Mutations in a minibinder against ClpS

The target is the ATP-dependent Clp protease adaptor ClpS from Ancylomarina.

Target sequence: MKDPEHVLCLHNDNIHSFDYVVETLMEVCGHTSDQAEQCAYLTHYKGKSEVKVGRLSDLSVLQKQLENRGLTISVETNKTAY

Starting binder sequence: SEKEEVLGFIRDMLDYVEENFDSPEAVREVKELIRILENAAEDDYETFAKVRKAAIRIYMRLGIKV

Predicted complex (target, then binder):
Amino acid sequence: MKDPEHVLCLHNDNIHSFDYVVETLMEVCGHTSDQAEQCAYLTHYKGKSEVKVGRLSDLSVLQKQLENRGLTISVETNKTAY
Amino acid sequence: SEKEEVLGFIRDMLDYVEENFDSPEAVREVKELIRILENAAEDDYETFAKVRKAAIRIYMRLGIKV
């Protein structure tokens, strides 16, 4: 039995600088600077970006860590991963 | 298309920078990015990526928030 994949999403809130968001994603999620920059870009421009795909339990840990750093986060079912 | 998406972003960026900042240098830089995109082929994904990175660096210099 498989756990359904979920997606950790970062949402635009106009509070934190690009530098802060990039550094935080690198530290918490392990993104390269290029990956973190793209996530920040999409969040600003599209209102939301998909930061990481994984199991709900794993992403919930990351959600709490990112929210503790002030970011606006959701964890959603991964509907685009057919 | 990706070209249209990136071009839309950069044009919106120009409007935002002109309205909210007194930076002729930033305005010139954003206008150059628009020119580069307008001249790029629809499948020039390397150029689209380079322009995105350049735009992010301008945002960082201006302190624009996410």

Every structure and binding outcome here comes from computation, and none from experiment.

Q: Would the binder mutant with Gly8 to Val and Phe9 to Lys be predicted to bind better or worse than the starting design?

A: Worse, so the start remains the running best. Both mutations lie in the binder's first helix. Neither design settles into a reliable position on the target, so no contacts can explain the difference.

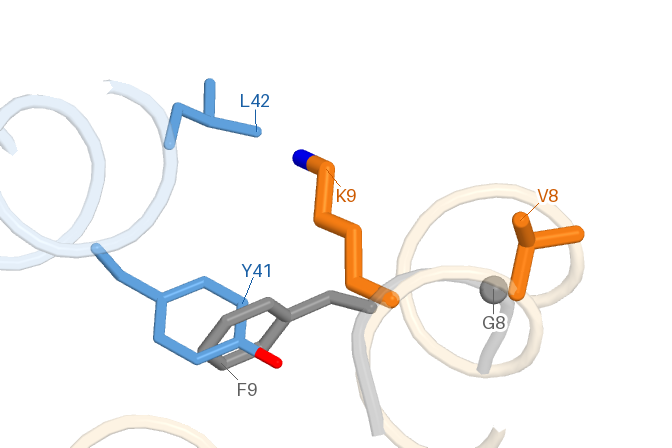
Gly8 to Val and Phe9 to Lys, with the old binder laid onto the new pose, old side chains gray, new ones orange, and target Tyr41 and Leu42 blue. Only one of the repeated predictions is pictured each time, with dashes for its possible hydrogen bonds; only those that persist from model to model count as bonds in the text.

Q: Is Phe9 to Glu a gain or a loss for predicted binding?

A: A predicted gain, and this mutant becomes the running best. The binder now takes up a defined position. From helix 1, Glu9 hydrogen-bonds to target Tyr41 and rests against both that ring and target Tyr45, to which its backbone also bonds. A carboxylate can accept a hydrogen bond from a tyrosine hydroxyl, which may explain its advantage over phenylalanine.

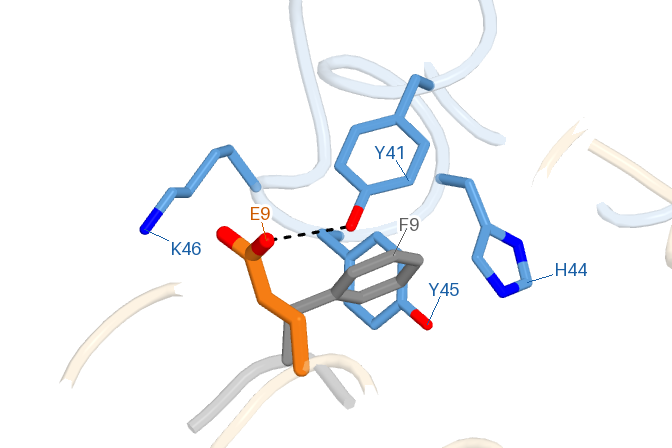
Phe9 to Glu, with target Tyr41, His44, Tyr45 and Lys46.

Q: Are Glu5 to Tyr and Ala55 to Phe together harmful or helpful to the complex?

A: Harmful in the prediction, and neither is kept. Glu5 in helix 1 forms a salt bridge with target Lys46, while Ala55 in helix 3 only grazes target Tyr41. The mutant cannot be placed reliably. Losing the charge pair or crowding that tyrosine could be responsible, but the effects cannot be separated.

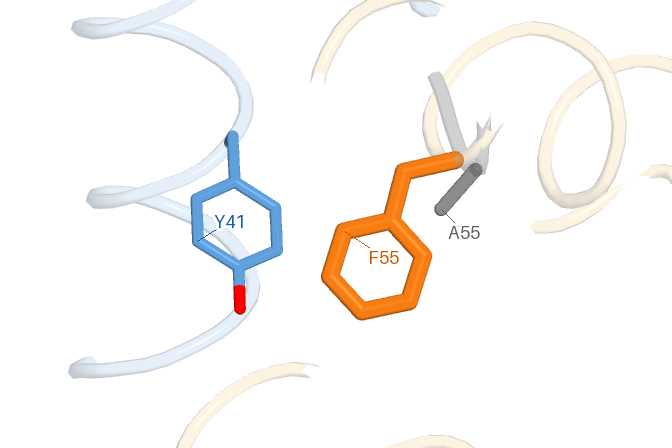
Ala55 to Phe, beside target Tyr41.

Q: Suppose Val66 to Asn is introduced. Would the design be expected to become a poorer binder?

A: Yes, far poorer by prediction, so valine stays. Val66 ends the binder's tail, nestling among target Phe18, Val21, Ala40 and Thr43 and pairing backbones with target His16. With asparagine, no dependable arrangement emerges. The side chains are similar in size, so the likely problem is burying a polar amide in a mostly nonpolar pocket.

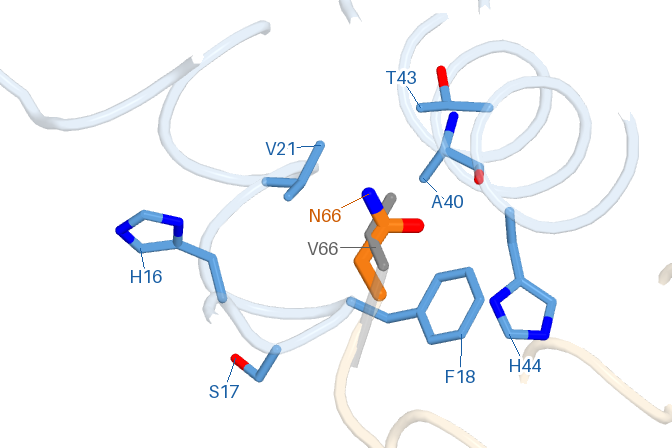
Val66 to Asn, among target His16, Phe18, Val21, Ala40 and Thr43.

Q: Is there any predicted binding benefit from Asp12 to Tyr?

A: Yes, a large predicted benefit, giving a new running best. Asp12 in helix 1 makes no lasting contact, whereas Tyr12 lies against target His44 and Tyr45, whose rings probably suit a broad aromatic neighbor. Elsewhere, binder Tyr59 leaves target Tyr45 to hydrogen-bond with His44, and binder Ile56 and Ile64 meet target Phe18. Binder Glu9 gives up its backbone bond.

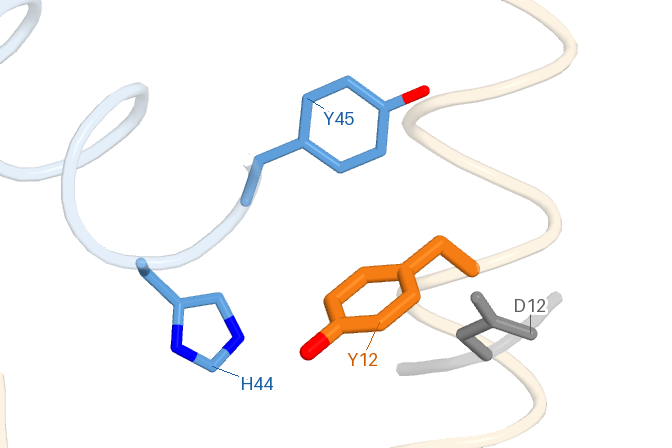
Asp12 to Tyr, with target His44 and Tyr45.

Q: Would the Tyr12 to Asn mutant be expected to bind better or worse than the running best?

A: Far worse in the model, so Tyr12 stays. The small amide makes no sustained contact with target His44 or Tyr45. Binder Tyr16 also loses target His44, and binder Tyr59 returns to target Tyr45. Asparagine fares poorly without aspartate's charge, which suggests that what both lack is packing surface.

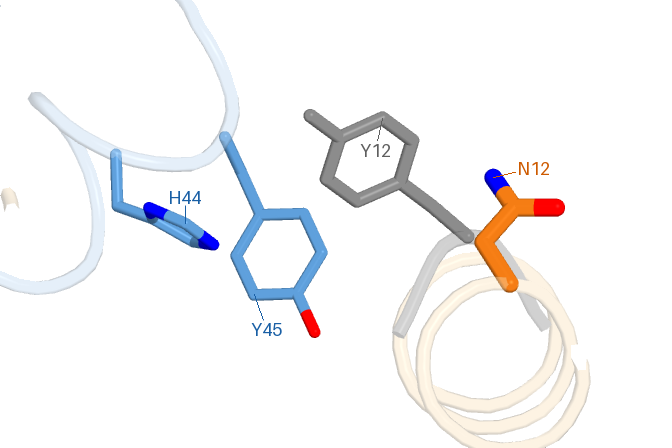
Tyr12 to Asn, with target His44 and Tyr45.

Q: Is pairing Tyr12 to Phe with Ile64 to Ala harmful or helpful to the complex?

A: Helpful, as computed, and both mutations enter the running best. Phe12 still touches target His44 and Tyr45, so those contacts need no hydroxyl. In the tail, Ala64 keeps the packing and backbone pairing with target Phe18 but no longer reaches His44. Binder Met60 gains target Asp19 and Val22, and the backbone of binder Lys65 bonds to target His44. A smaller residue may let the tail seat better, though neither mutation can be credited alone.

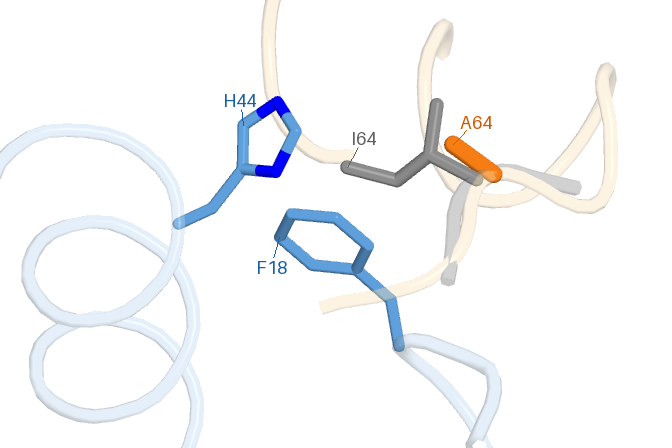
Ile64 to Ala, with target Phe18 and His44.

Q: Suppose Tyr16 to Thr is present. Would predicted binding become poorer?

A: Yes, the predicted drop is large, and Tyr16 is retained. Its ring reaches from helix 1 to target His44, while the shorter threonine finds no stable partner. Binder Lys65 also loses its backbone bond to that histidine, and binder Tyr59 exchanges packing against target Tyr41 for a hydrogen bond to Tyr45. A salt bridge from binder Glu5 to target Lys46 appears but seemingly cannot compensate.

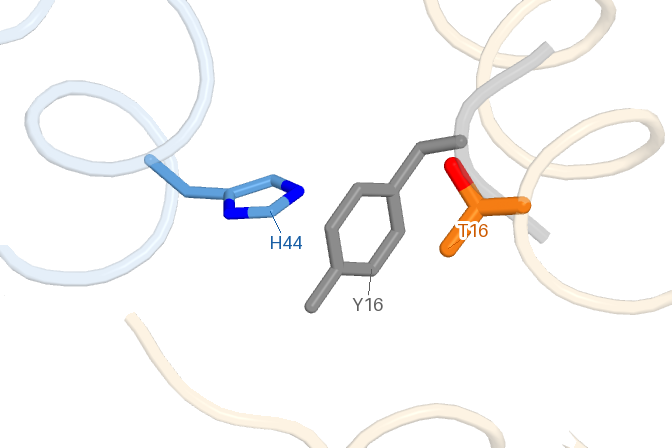
Tyr16 to Thr, beside target His44.

Q: Is any binding benefit expected from Phe12 to Met together with Met60 to His?

A: None. The pair is a major predicted liability and is dropped. Met12 touches target Tyr45 but misses His44, and binder Tyr59 again bonds to target Tyr45. In helix 3, Met60 covers target Phe18, Asp19 and Val22, whereas His60 hydrogen-bonds to the aspartate and loses the valine. Each mutation gives up some packing, so either or both may be responsible.

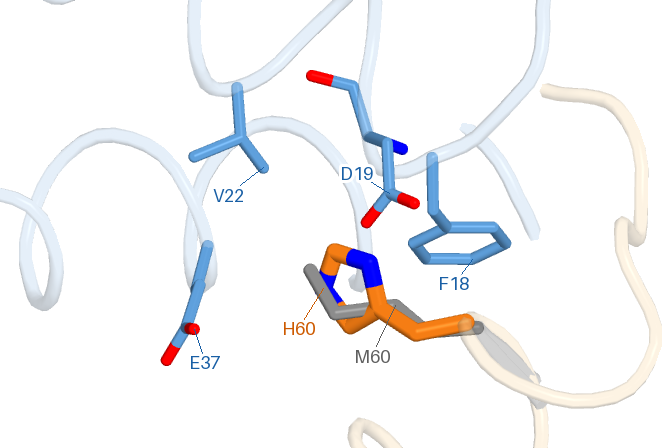
Met60 to His, with target Phe18, Asp19, Val22 and Glu37.

Q: Would the Lys65 to Leu mutant be predicted to bind better or worse than the running best?

A: Neither; the prediction is about the same, and Lys65 stays. This tail residue lies along the target loop at Asn14, Ile15 and His16. Leucine trades target His16 for Ser17 and keeps the backbone bond to target His44. The positive charge therefore seems to contribute little.

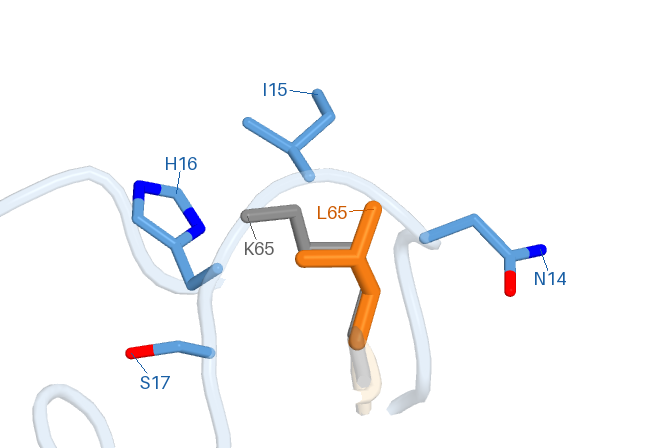
Lys65 to Leu, along target Asn14, Ile15, His16 and Ser17.

Q: Is Glu9 to Arg harmful or helpful to the complex with the target?

A: Very harmful in the model, so Glu9 is kept. Arginine still lies against target Tyr41 and Tyr45, but hydrogen-bonds to Gln38 instead of Tyr41. Binder Arg52 also loses contact with target Tyr41. This position appears to favor an acceptor for the tyrosine hydroxyl over a long, positively charged donor.

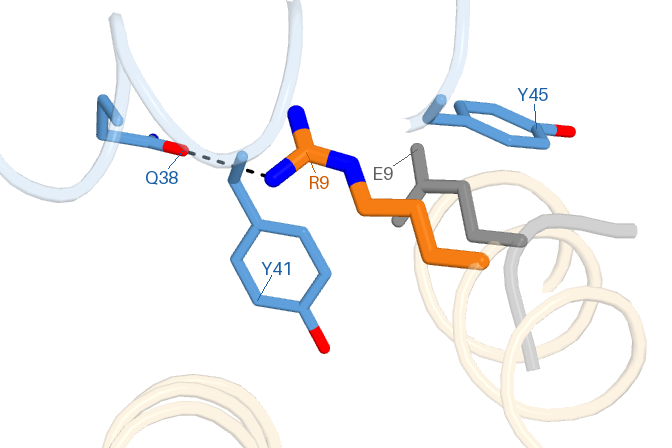
Glu9 to Arg, with target Gln38, Tyr41 and Tyr45.

Q: Suppose the binder carries Val66 to Trp. Would it be expected to bind more poorly?

A: Yes, much more poorly as modelled, and valine remains. Tryptophan touches more of the target, adding Leu10, His11 and Asn12, but loses valine's backbone pairing with target Asp13 and Asn14. Binder Lys65 comes away from target Asn14 and Ile15, and binder Met60 from target Phe18. The bulky ring probably occupies the pocket at the cost of displacing its neighbors.

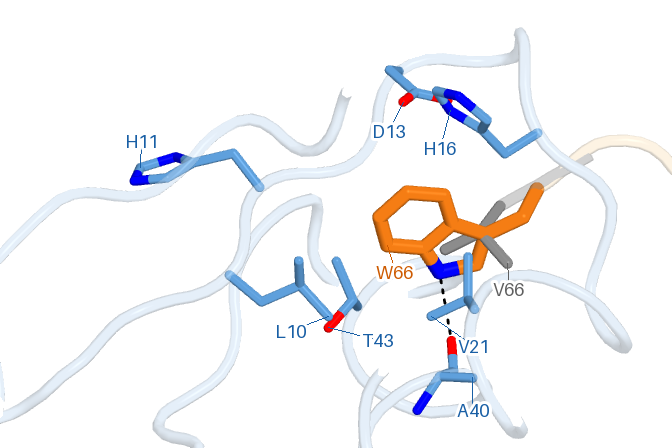
Val66 to Trp, among target Leu10, His11, Asp13, His16, Val21, Ala40 and Thr43.

Q: Does Ala64 to Tyr bring any predicted binding benefit?

A: None. It is a severe predicted liability, so Ala64 stays. Alanine sits against target Phe18 and pairs with its backbone, whereas the mutant has no trustworthy placement. A large ring probably lacks room where the chains run so close, although there are no new contacts to confirm this.

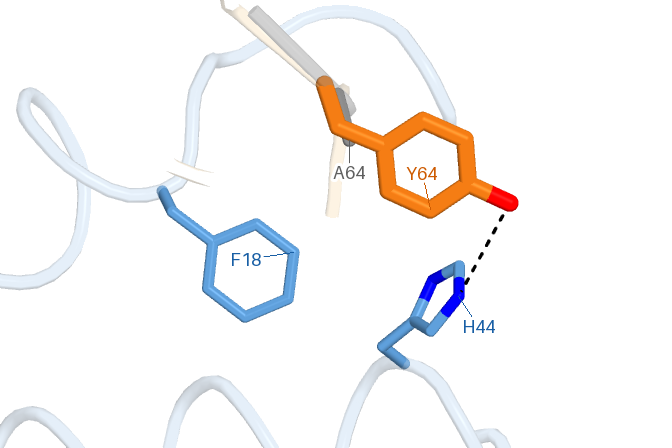
Ala64 to Tyr, with target Phe18 and His44.

Q: Would the Lys65 to Arg mutant be expected to bind better or worse than the running best?

A: Neither; it computes as about equal, and lysine is retained. Arginine preserves the contacts with target Asn14, Ile15 and His16 and the backbone bond to His44. It adds a hydrogen bond to the backbone of target Ile15 without evident benefit, perhaps because that bond merely replaces one to water.

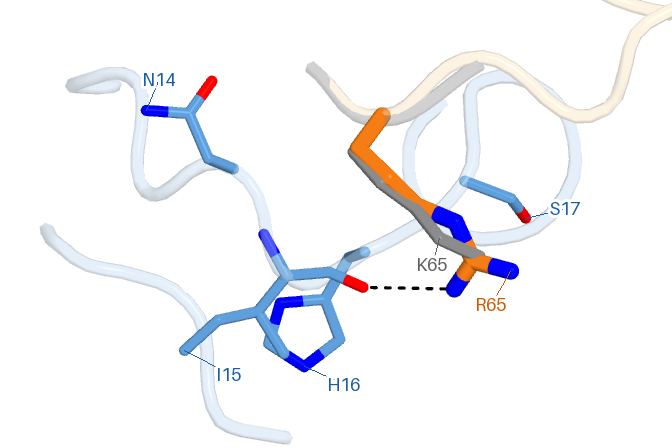
Lys65 to Arg, along target Asn14, Ile15, His16 and Ser17.

Q: Does Arg52 to Glu count as a gain or a loss for predicted binding?

A: Neither; the prediction is a wash, and the running best is unchanged. Both residues lean on target Tyr41 from helix 3, suggesting that their carbon chains matter more than their charge. Binder Val66 loses its backbone pairing with target Asp13 and Asn14, so those bonds alone do not appear decisive.

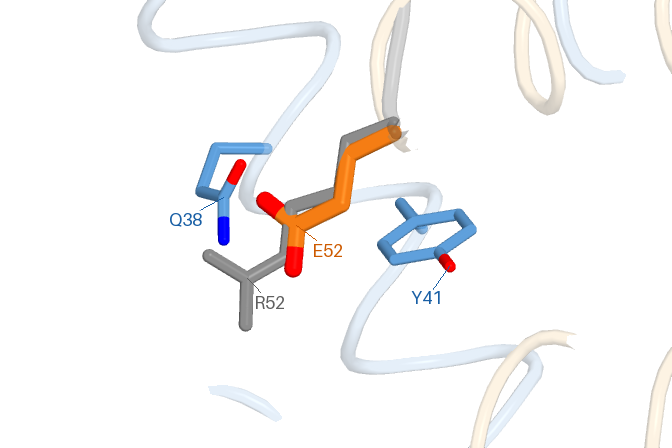
Arg52 to Glu, with target Gln38 and Tyr41.

Q: Are Tyr59 to Thr and Lys65 to Thr together harmful or helpful to the complex?

A: Strongly harmful by prediction, and neither is carried forward. Tyr59 in helix 3 touches target Phe18, Tyr41 and His44 and hydrogen-bonds to the histidine, while Lys65 follows the target loop. The mutant finds no convincing position. Since position 65 tolerates leucine and arginine, the lost ring is the likelier cause, but neither threonine is tested alone.

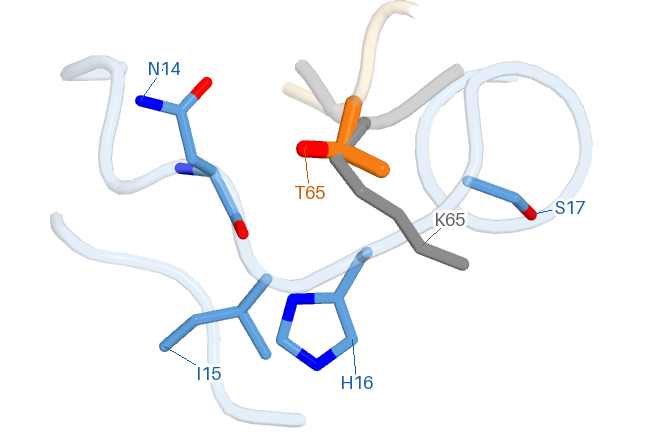
Lys65 to Thr, along target Asn14, Ile15, His16 and Ser17.

The best design overall differs from the start by Phe9 to Glu, Asp12 to Phe and Ile64 to Ala. It is predicted to bind far better, with a confidently modelled interface.

Final binder sequence: SEKEEVLGEIRFMLDYVEENFDSPEAVREVKELIRILENAAEDDYETFAKVRKAAIRIYMRLGAKV

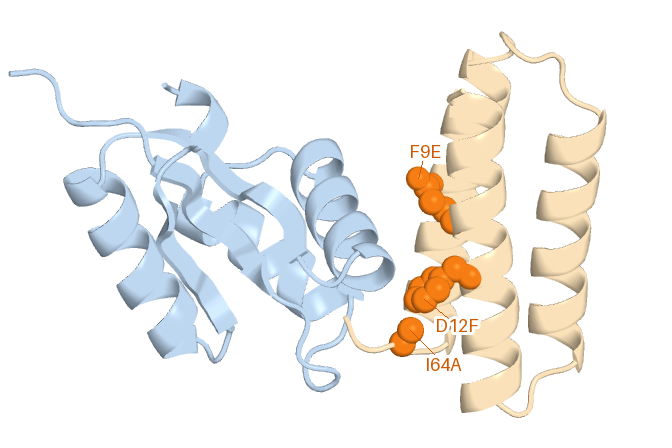
The whole final complex, with the target pale blue, the binder pale orange and side chains that differ from the start as orange spheres.

The predictions favor a binder that covers the target helix bearing Tyr41, His44 and Tyr45. Binder position 9 does best with glutamate, which hydrogen-bonds to target Tyr41, and less well with phenylalanine or arginine. Binder positions 12 and 16 favor aromatic rings against target His44 over small polar residues. Binder Tyr59 and Met60 also look worth keeping, though that evidence comes from paired mutations. A bond from binder Tyr59 to target Tyr45 recurs in poorer mutants and may signal a less favorable fit. In the final model, binder Ile56 adds packing against target Glu37 and Tyr41, and binder Lys53 forms a salt bridge with target Asp34, but neither is tested by mutation.

The predictions also favor a tail that pairs its backbone with the target's around His16 and Phe18. Binder position 64 suits a small residue, and position 66 a compact nonpolar one for the pocket lined by target Phe18, Val21, Ala40 and Thr43. Binder positions 52 and 65 tolerate changes of charge. In the tail, the choices to avoid are a large ring at 64 or 66 and a polar amide in the pocket.